Mutating a minibinder against UPF0102 protein EDC56_3938

The target was UPF0102 protein EDC56_3938 from Sinobacterium.

Target sequence: MFKDELHSSNRDPYEGAAEQYLRTKGLVLIERNFSVPCGEIDLIMSDKKHTIIFIEVKYRKHSSYGSGFDAVTKRKQDKLSKAANYFLLSHKLINHASCRFDIVSVSRQQGSNELTFDWLINAFEQSY

Starting minibinder: MRRRKIRLVIELLEDLLDEDHDPGSVVATLEEIIEFFEDDPEIYRELKALFEAFKADPGGDVRELVREMEEVLREGL

Here is the predicted structure of the unmutated complex.
């Protein structure tokens, strides 16, 4: 039981950085590291229009170009969609909320300790 | 709208059967899933009754409970 309460959020410092970045863009946190047997969502946030935004955070060790976005497979997209549906059902939002899926790629600038963020809005459509 | 919720939950239940999940985690998930139907008294009552019977049975099989709950939902389609 106690081990199940200690999820990967404590092991991925780039999720915290992505959260802060998105907060500076006006998003408001709803939940971190939402986990159900069918899948996980790194961040759940909302915008000023109350759109629910399900966010996958990825770290790219070295990238001046390229696409961490190509790494999100159809299988991963399906798992994210199922976890999102669970969230919406548990909050009575399934037929009432606008929602979308975003990806935030976090990378380190070459020669620097500073992080760079690449935010892909509407990265994929919900599979239902 | 009711049919969409039922179909989504059936898929969740089938996912619980497809992988080897921790039984305690499955029980907690099923308990939460029952509350998805608090606005449908007939389904809620049937799912709750199955869950309570499972809890009262020391030899209860959580995978059988999942299958039984799925059957109730399919009858609601």

All structures and outcomes here are predictions, with no experimental measurements behind them.

Trial 1 made the binder mutations L8I, E11D and H21E, and scored about level with the starting design, which remained the incumbent. In the first helix, isoleucine kept L8's packing against target N85 and I94 and added L89, while position 11 had no lasting contact either way. In the loop, E21 lay against target P37 as histidine had, but binder E19 lost its salt bridge to target K79. Small gains and losses may have cancelled.

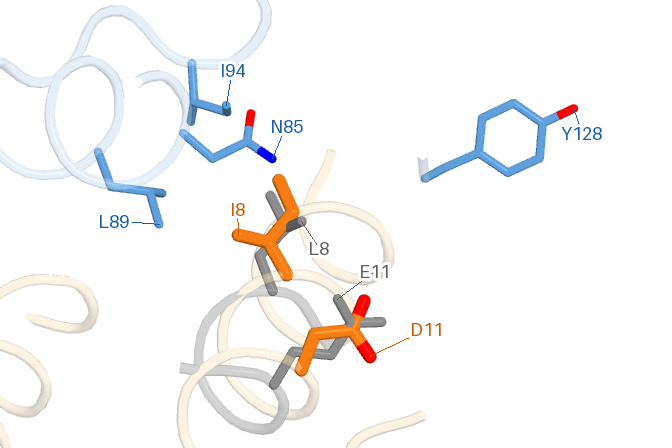
L8I and E11D near target N85, L89, I94 and Y128, with old side chains in gray, new ones in orange and target residues in blue. Here and below, any dashes link polar atoms that lie close in one sampled model; the description keeps to bonds found in a majority of the models.

Trial 2, L12K, scored far below the incumbent. Leucine had packed against target C38 and Y86, and the lysine variant could not be placed reliably. The likely cause was the cost of burying a charge in a largely nonpolar patch.

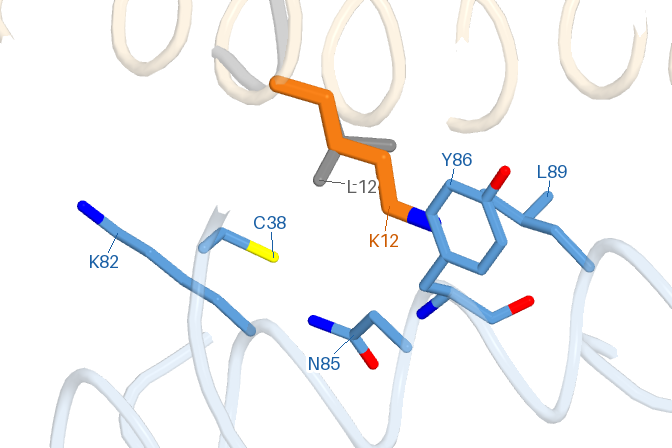
L12K laid onto the earlier design's pose, near target C38, K82 and Y86.

In trial 3, K5L, L8I and E11L were predicted to diminish binding sharply. Binder K5 had rested on target L89, and L8 on target N85 and I94, but no dependable binding mode remained. Since L8I had been tolerated in trial 1, suspicion fell on the new leucines, both replacing charged residues.

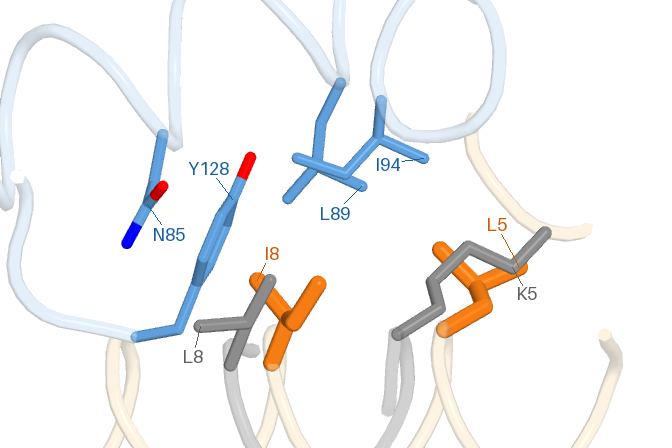
L8I and K5L beside target N85, L89, I94 and Y128.

Trial 4 combined M1S, E11D and D15A and was predicted to boost binding, making it the new incumbent. S1 formed a backbone hydrogen bond to target N95, where methionine had packed, and D11 grazed target K82 and Y128. A15 gave up the salt bridge to target K82 but still packed against it. Binder L12 now reached that lysine too, and binder H21 gained a hydrogen bond to the backbone of target P37. The small alanine may have let the helix settle closer, though no mutation could be credited individually.

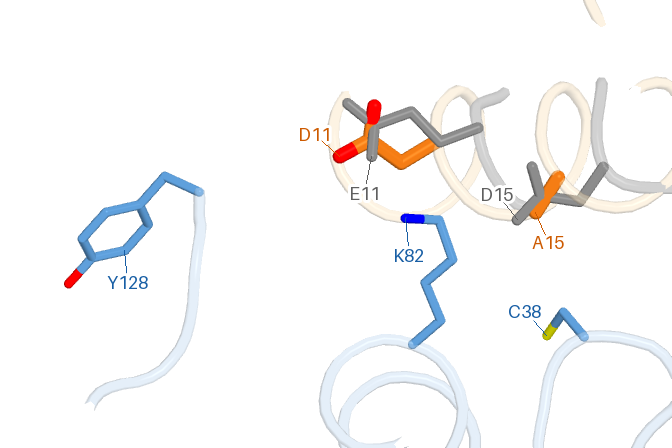
D15A and E11D with target C38, K82 and Y128.

With E32R and I33M, trial 5 was predicted to destabilize the complex severely. Both original residues, in the binder's second helix, had engaged target Y86, E32 through a hydrogen bond and I33 through packing. The variant had no trustworthy placement. Arginine cannot accept a hydrogen bond from a tyrosine hydroxyl as glutamate can, although the methionine might also have disturbed the fit.

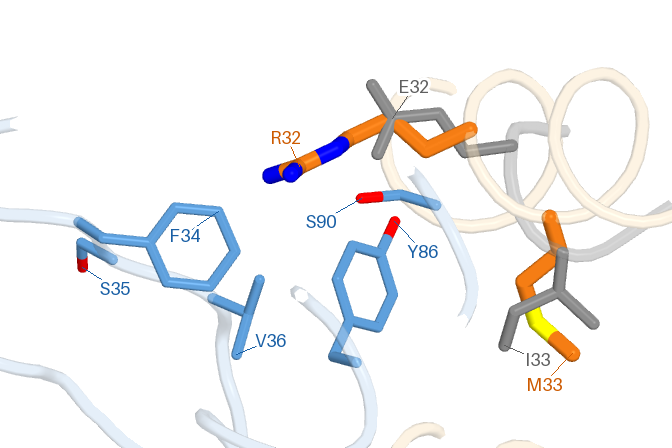
E32R and I33M laid onto the earlier design's pose, near target V36, Y86 and S90.

Trial 6 made L12F alone, which scored above the incumbent and was carried forward. Leucine had touched target K82 and Y86, whereas phenylalanine packed against V36, C38 and Y86. Binder A15 and H21 also picked up contact with target C38. The larger, aromatic side chain probably filled the space between the target's helix and its neighboring strand and loop more completely.

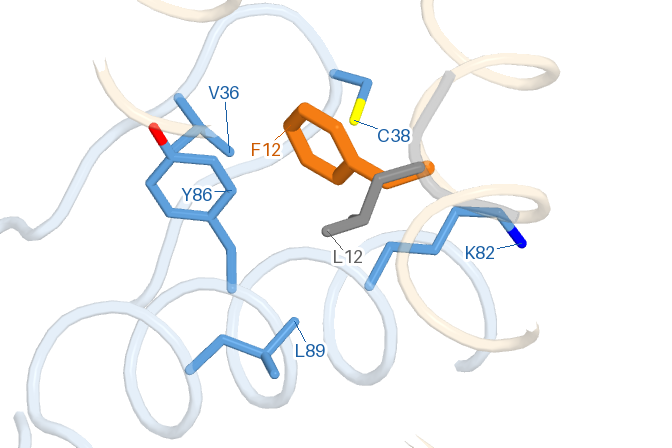
L12F among target V36, C38, K82, Y86 and L89.

R4L and E38D, in trial 7, were predicted to stabilize the complex, and both joined the incumbent. Arginine had packed against target I94 and hydrogen bonded to its backbone, while leucine only brushed target N95 and Y128. Binder D38 preserved the salt bridge to target K92. Elsewhere, binder L8 gained packing with target Y128, and S1 lost its bond to target N95. The new packing may have helped, but the contacts did not clearly explain the gain.

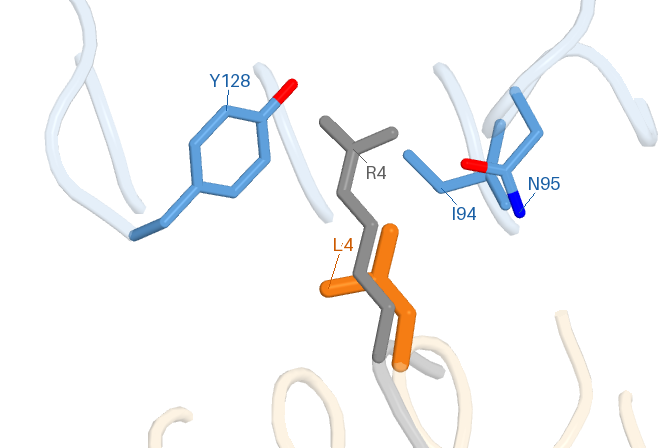
R4L near target I94, N95 and Y128.

Trial 8 paired E19M with E32M and scored far below the incumbent. Binder E19 had formed salt bridges with target R75 and K79, and E32 a hydrogen bond with target Y86. Methionine offers no charge and little hydrogen bonding, which may explain why the variant found no convincing pose. Either loss could have been responsible.

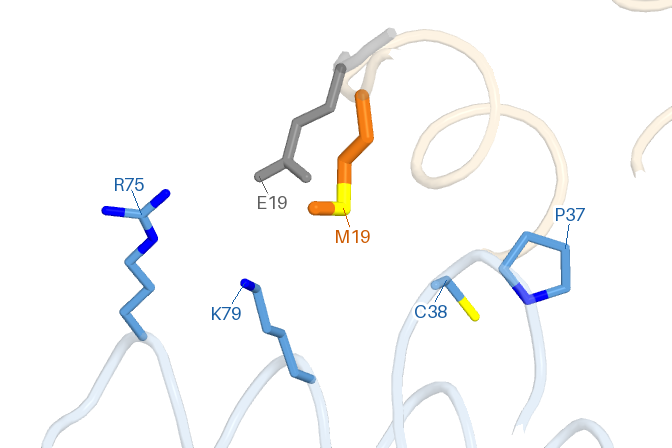
E19M with target P37, C38, R75 and K79.

In trial 9, E32K and F36I were predicted to diminish binding. Binder K32 only skimmed target Y86, losing the hydrogen bond. Binder I36 kept the packing on target Y86 and L89 and made a backbone hydrogen bond to K92, but no longer reached S90. Binder L8 also came off target N85. A looser hold on this target helix seemed the likely cause.

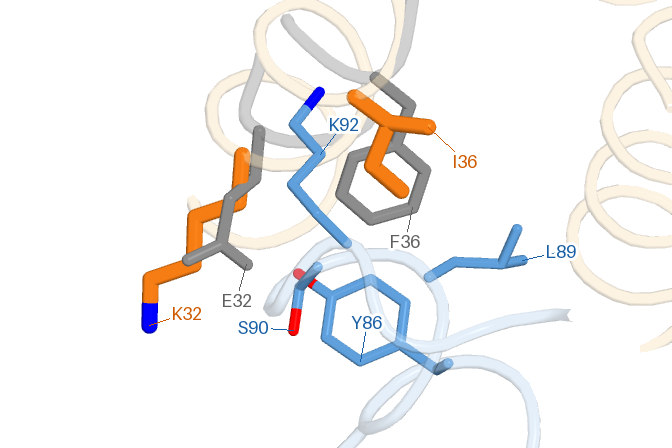
F36I and E32K beside target Y86, L89, S90 and K92.

Trial 10, F36M with D38K, was predicted to destabilize the complex greatly. Methionine retained phenylalanine's target partners, Y86, L89 and S90, though binder L8 again lost target N85. Binder K38 gave up the salt bridge to target K92 and found no steady replacement. Reversing that charge was plausibly costly, but its effect was not isolated.

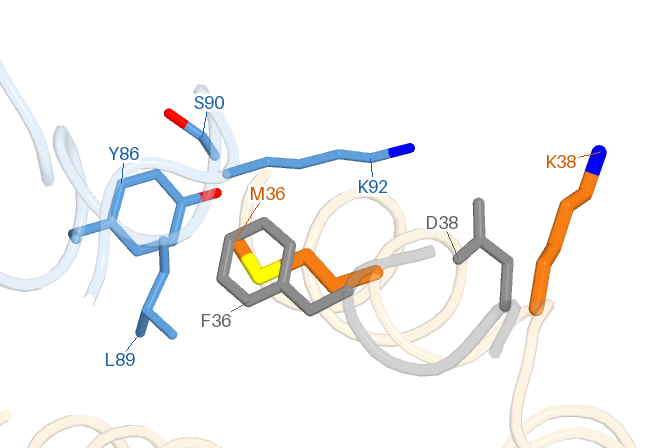
F36M and D38K near target Y86, L89, S90 and K92.

D11I and E35D together put trial 11 far below the incumbent in score. Binder position 11 still only grazed target K82 and Y128, and position 35 went from slight contact with target K92 to a backbone hydrogen bond. These contacts did not account for the drop. A hydrophobic residue at 11, also present in trial 3, may have been unfavorable, or aspartate may have weakened the second helix.

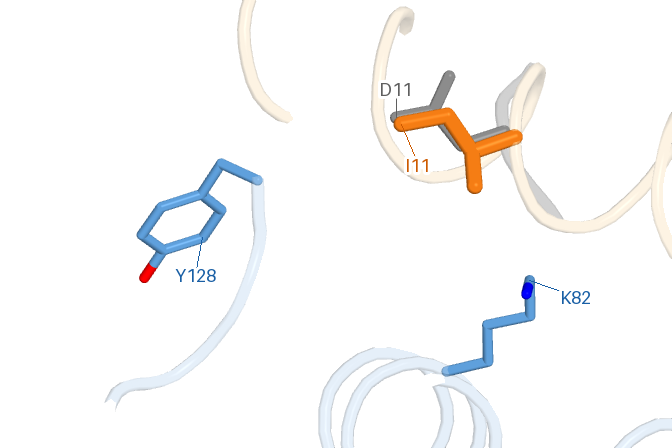
D11I beside target K82 and Y128.

Trial 12 introduced E35F and left predicted binding essentially unchanged, so the incumbent stayed. Glutamate had scarcely met target K92, and the phenylalanine residue made a backbone hydrogen bond to it, which needs no particular side chain. The ring apparently found nothing to pack against.

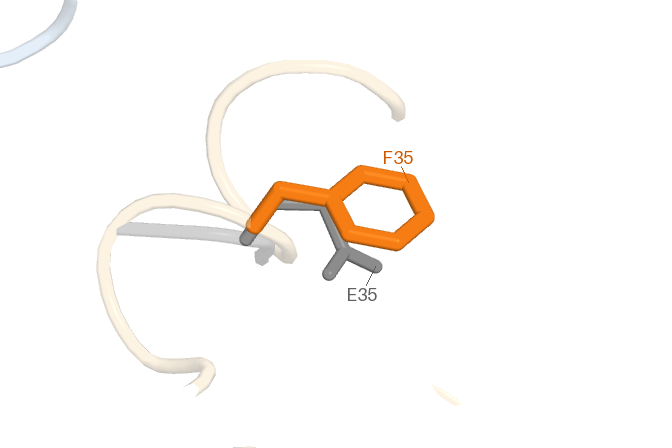
E35F, with no target residue close enough to be drawn.

For trial 13, L8V and F12D were predicted to diminish binding drastically. Binder L8 had covered target N85, I94 and Y128, and F12 had covered target V36, C38 and Y86. The variant could not be positioned with confidence. As with L12K, a charge at 12 was probably poorly tolerated, and the shorter valine may have added to the damage.

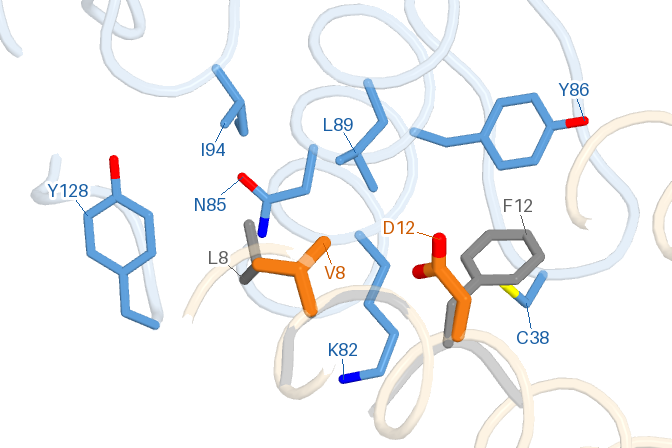
F12D and L8V laid onto the earlier design's pose, near target C38, N85, Y86, I94 and Y128.

Trial 14, H21S alone, scored below the incumbent. Serine kept the hydrogen bond to the backbone of target P37 but lost histidine's packing on P37 and C38. New contacts from binder F12 to target K82 and from binder E19 to target C38 did not compensate. This suggested that side-chain bulk at 21 mattered beyond the hydrogen bond.

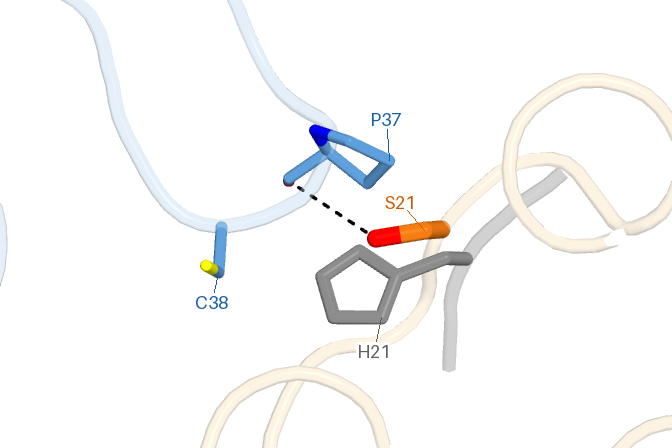
H21S next to target P37 and C38.

In trial 15, E31R and F36M were predicted to destabilize the complex. Binder position 31 had no regular target partner before or after, and M36 still lay on target Y86, L89 and S90. However, binder K5 came near the like-charged target K92, and L8 lost target N85. That loss accompanied every replacement of binder F36, hinting that its ring helped set how the binder sat.

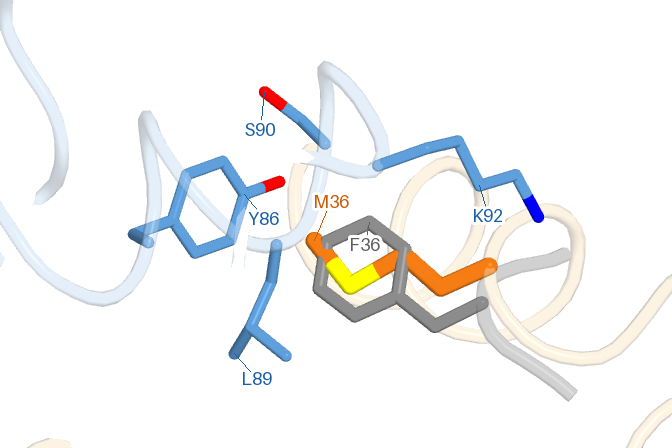
F36M with target Y86, L89, S90 and K92.

Trial 16 tested K5W with F12V and scored far below the incumbent. Binder K5 had lain on target L89, and F12 on target V36, C38 and Y86, but no reliable arrangement emerged for the variant. Valine was probably too short to fill the ring's space, and the bulky tryptophan may have fitted poorly too.

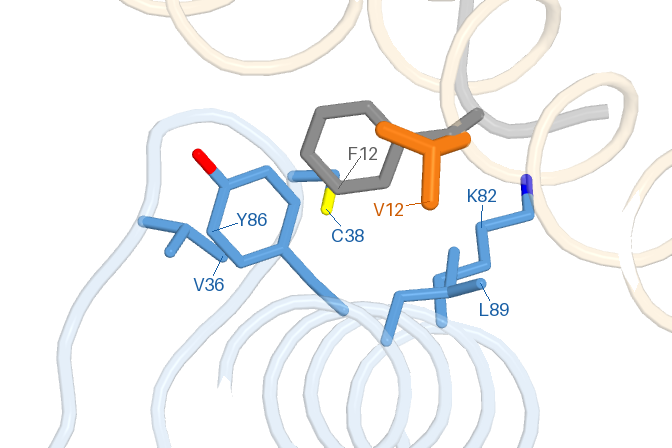
F12V among target V36, C38, K82, Y86 and L89.

L4F, K5E and L8K, in trial 17, were predicted to diminish binding substantially. Binder F4 gained packing on target I94 and N95, and position 5 shifted from target L89 to I94, but K8 made only glancing contact with leucine's former partners. Binder V9 reached target L89 and binder D18 paired with target K82, while the bridge from binder D38 to target K92 disappeared. Losing that bridge and the hydrophobic packing at 8 may have outweighed the additions.

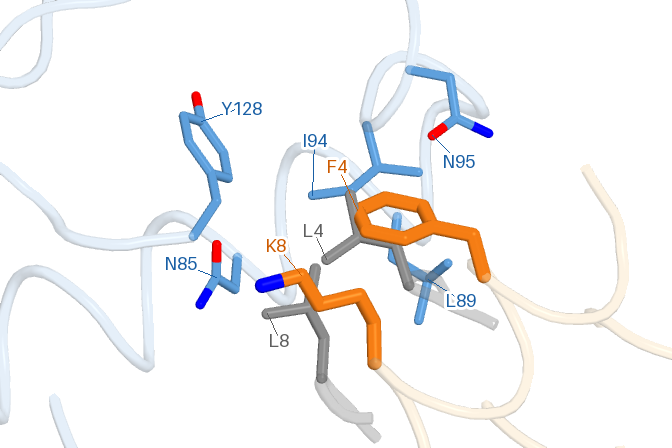
L8K and L4F near target N85, L89, I94, N95 and Y128.

The best design overall was the incumbent from trial 7, carrying M1S, R4L, E11D, L12F, D15A and E38D. It scored far above the start, with a confidently predicted interface.

Final sequence: SRRLKIRLVIDFLEALLDEDHDPGSVVATLEEIIEFFDDDPEIYRELKALFEAFKADPGGDVRELVREMEEVLREGL

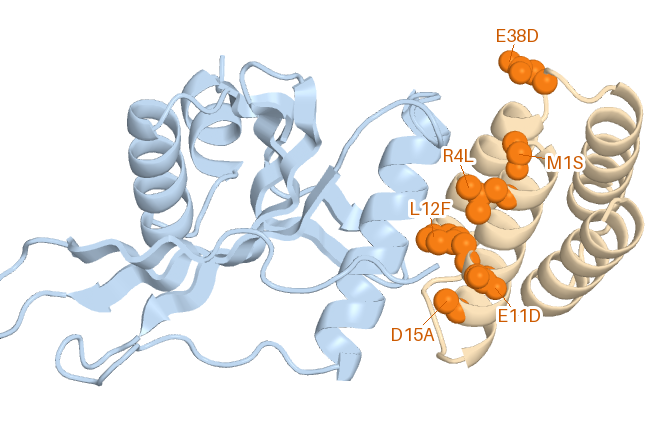
The whole final complex, with the target in pale blue, the binder in pale orange and side chains that differ from the start as orange spheres.

The predictions favored a hydrophobic center built around target Y86. On the binder, that meant phenylalanine at 12 reaching target V36 and C38, the best-isolated gain, and phenylalanine at 36 covering target Y86, L89 and S90, supported by binder T29 and I33. Leucine at 8 suited target N85, I94 and Y128, and a small alanine fitted at 15. Binder L16 and H21 covered target P37, with histidine supplying both packing and a hydrogen bond.

Around that center, the favored design kept acidic side chains: binder E19 for target R75 and K79, binder E32 for target Y86, and binder D38 for target K92. The clearest things to avoid were a charge at binder position 12 and a much smaller residue at 21. With less certainty, because the mutations came in combination, the predictions also disfavored removing those acids, replacing F36, shrinking F12, placing a charge at 8, or putting hydrophobic residues at 5 and 11.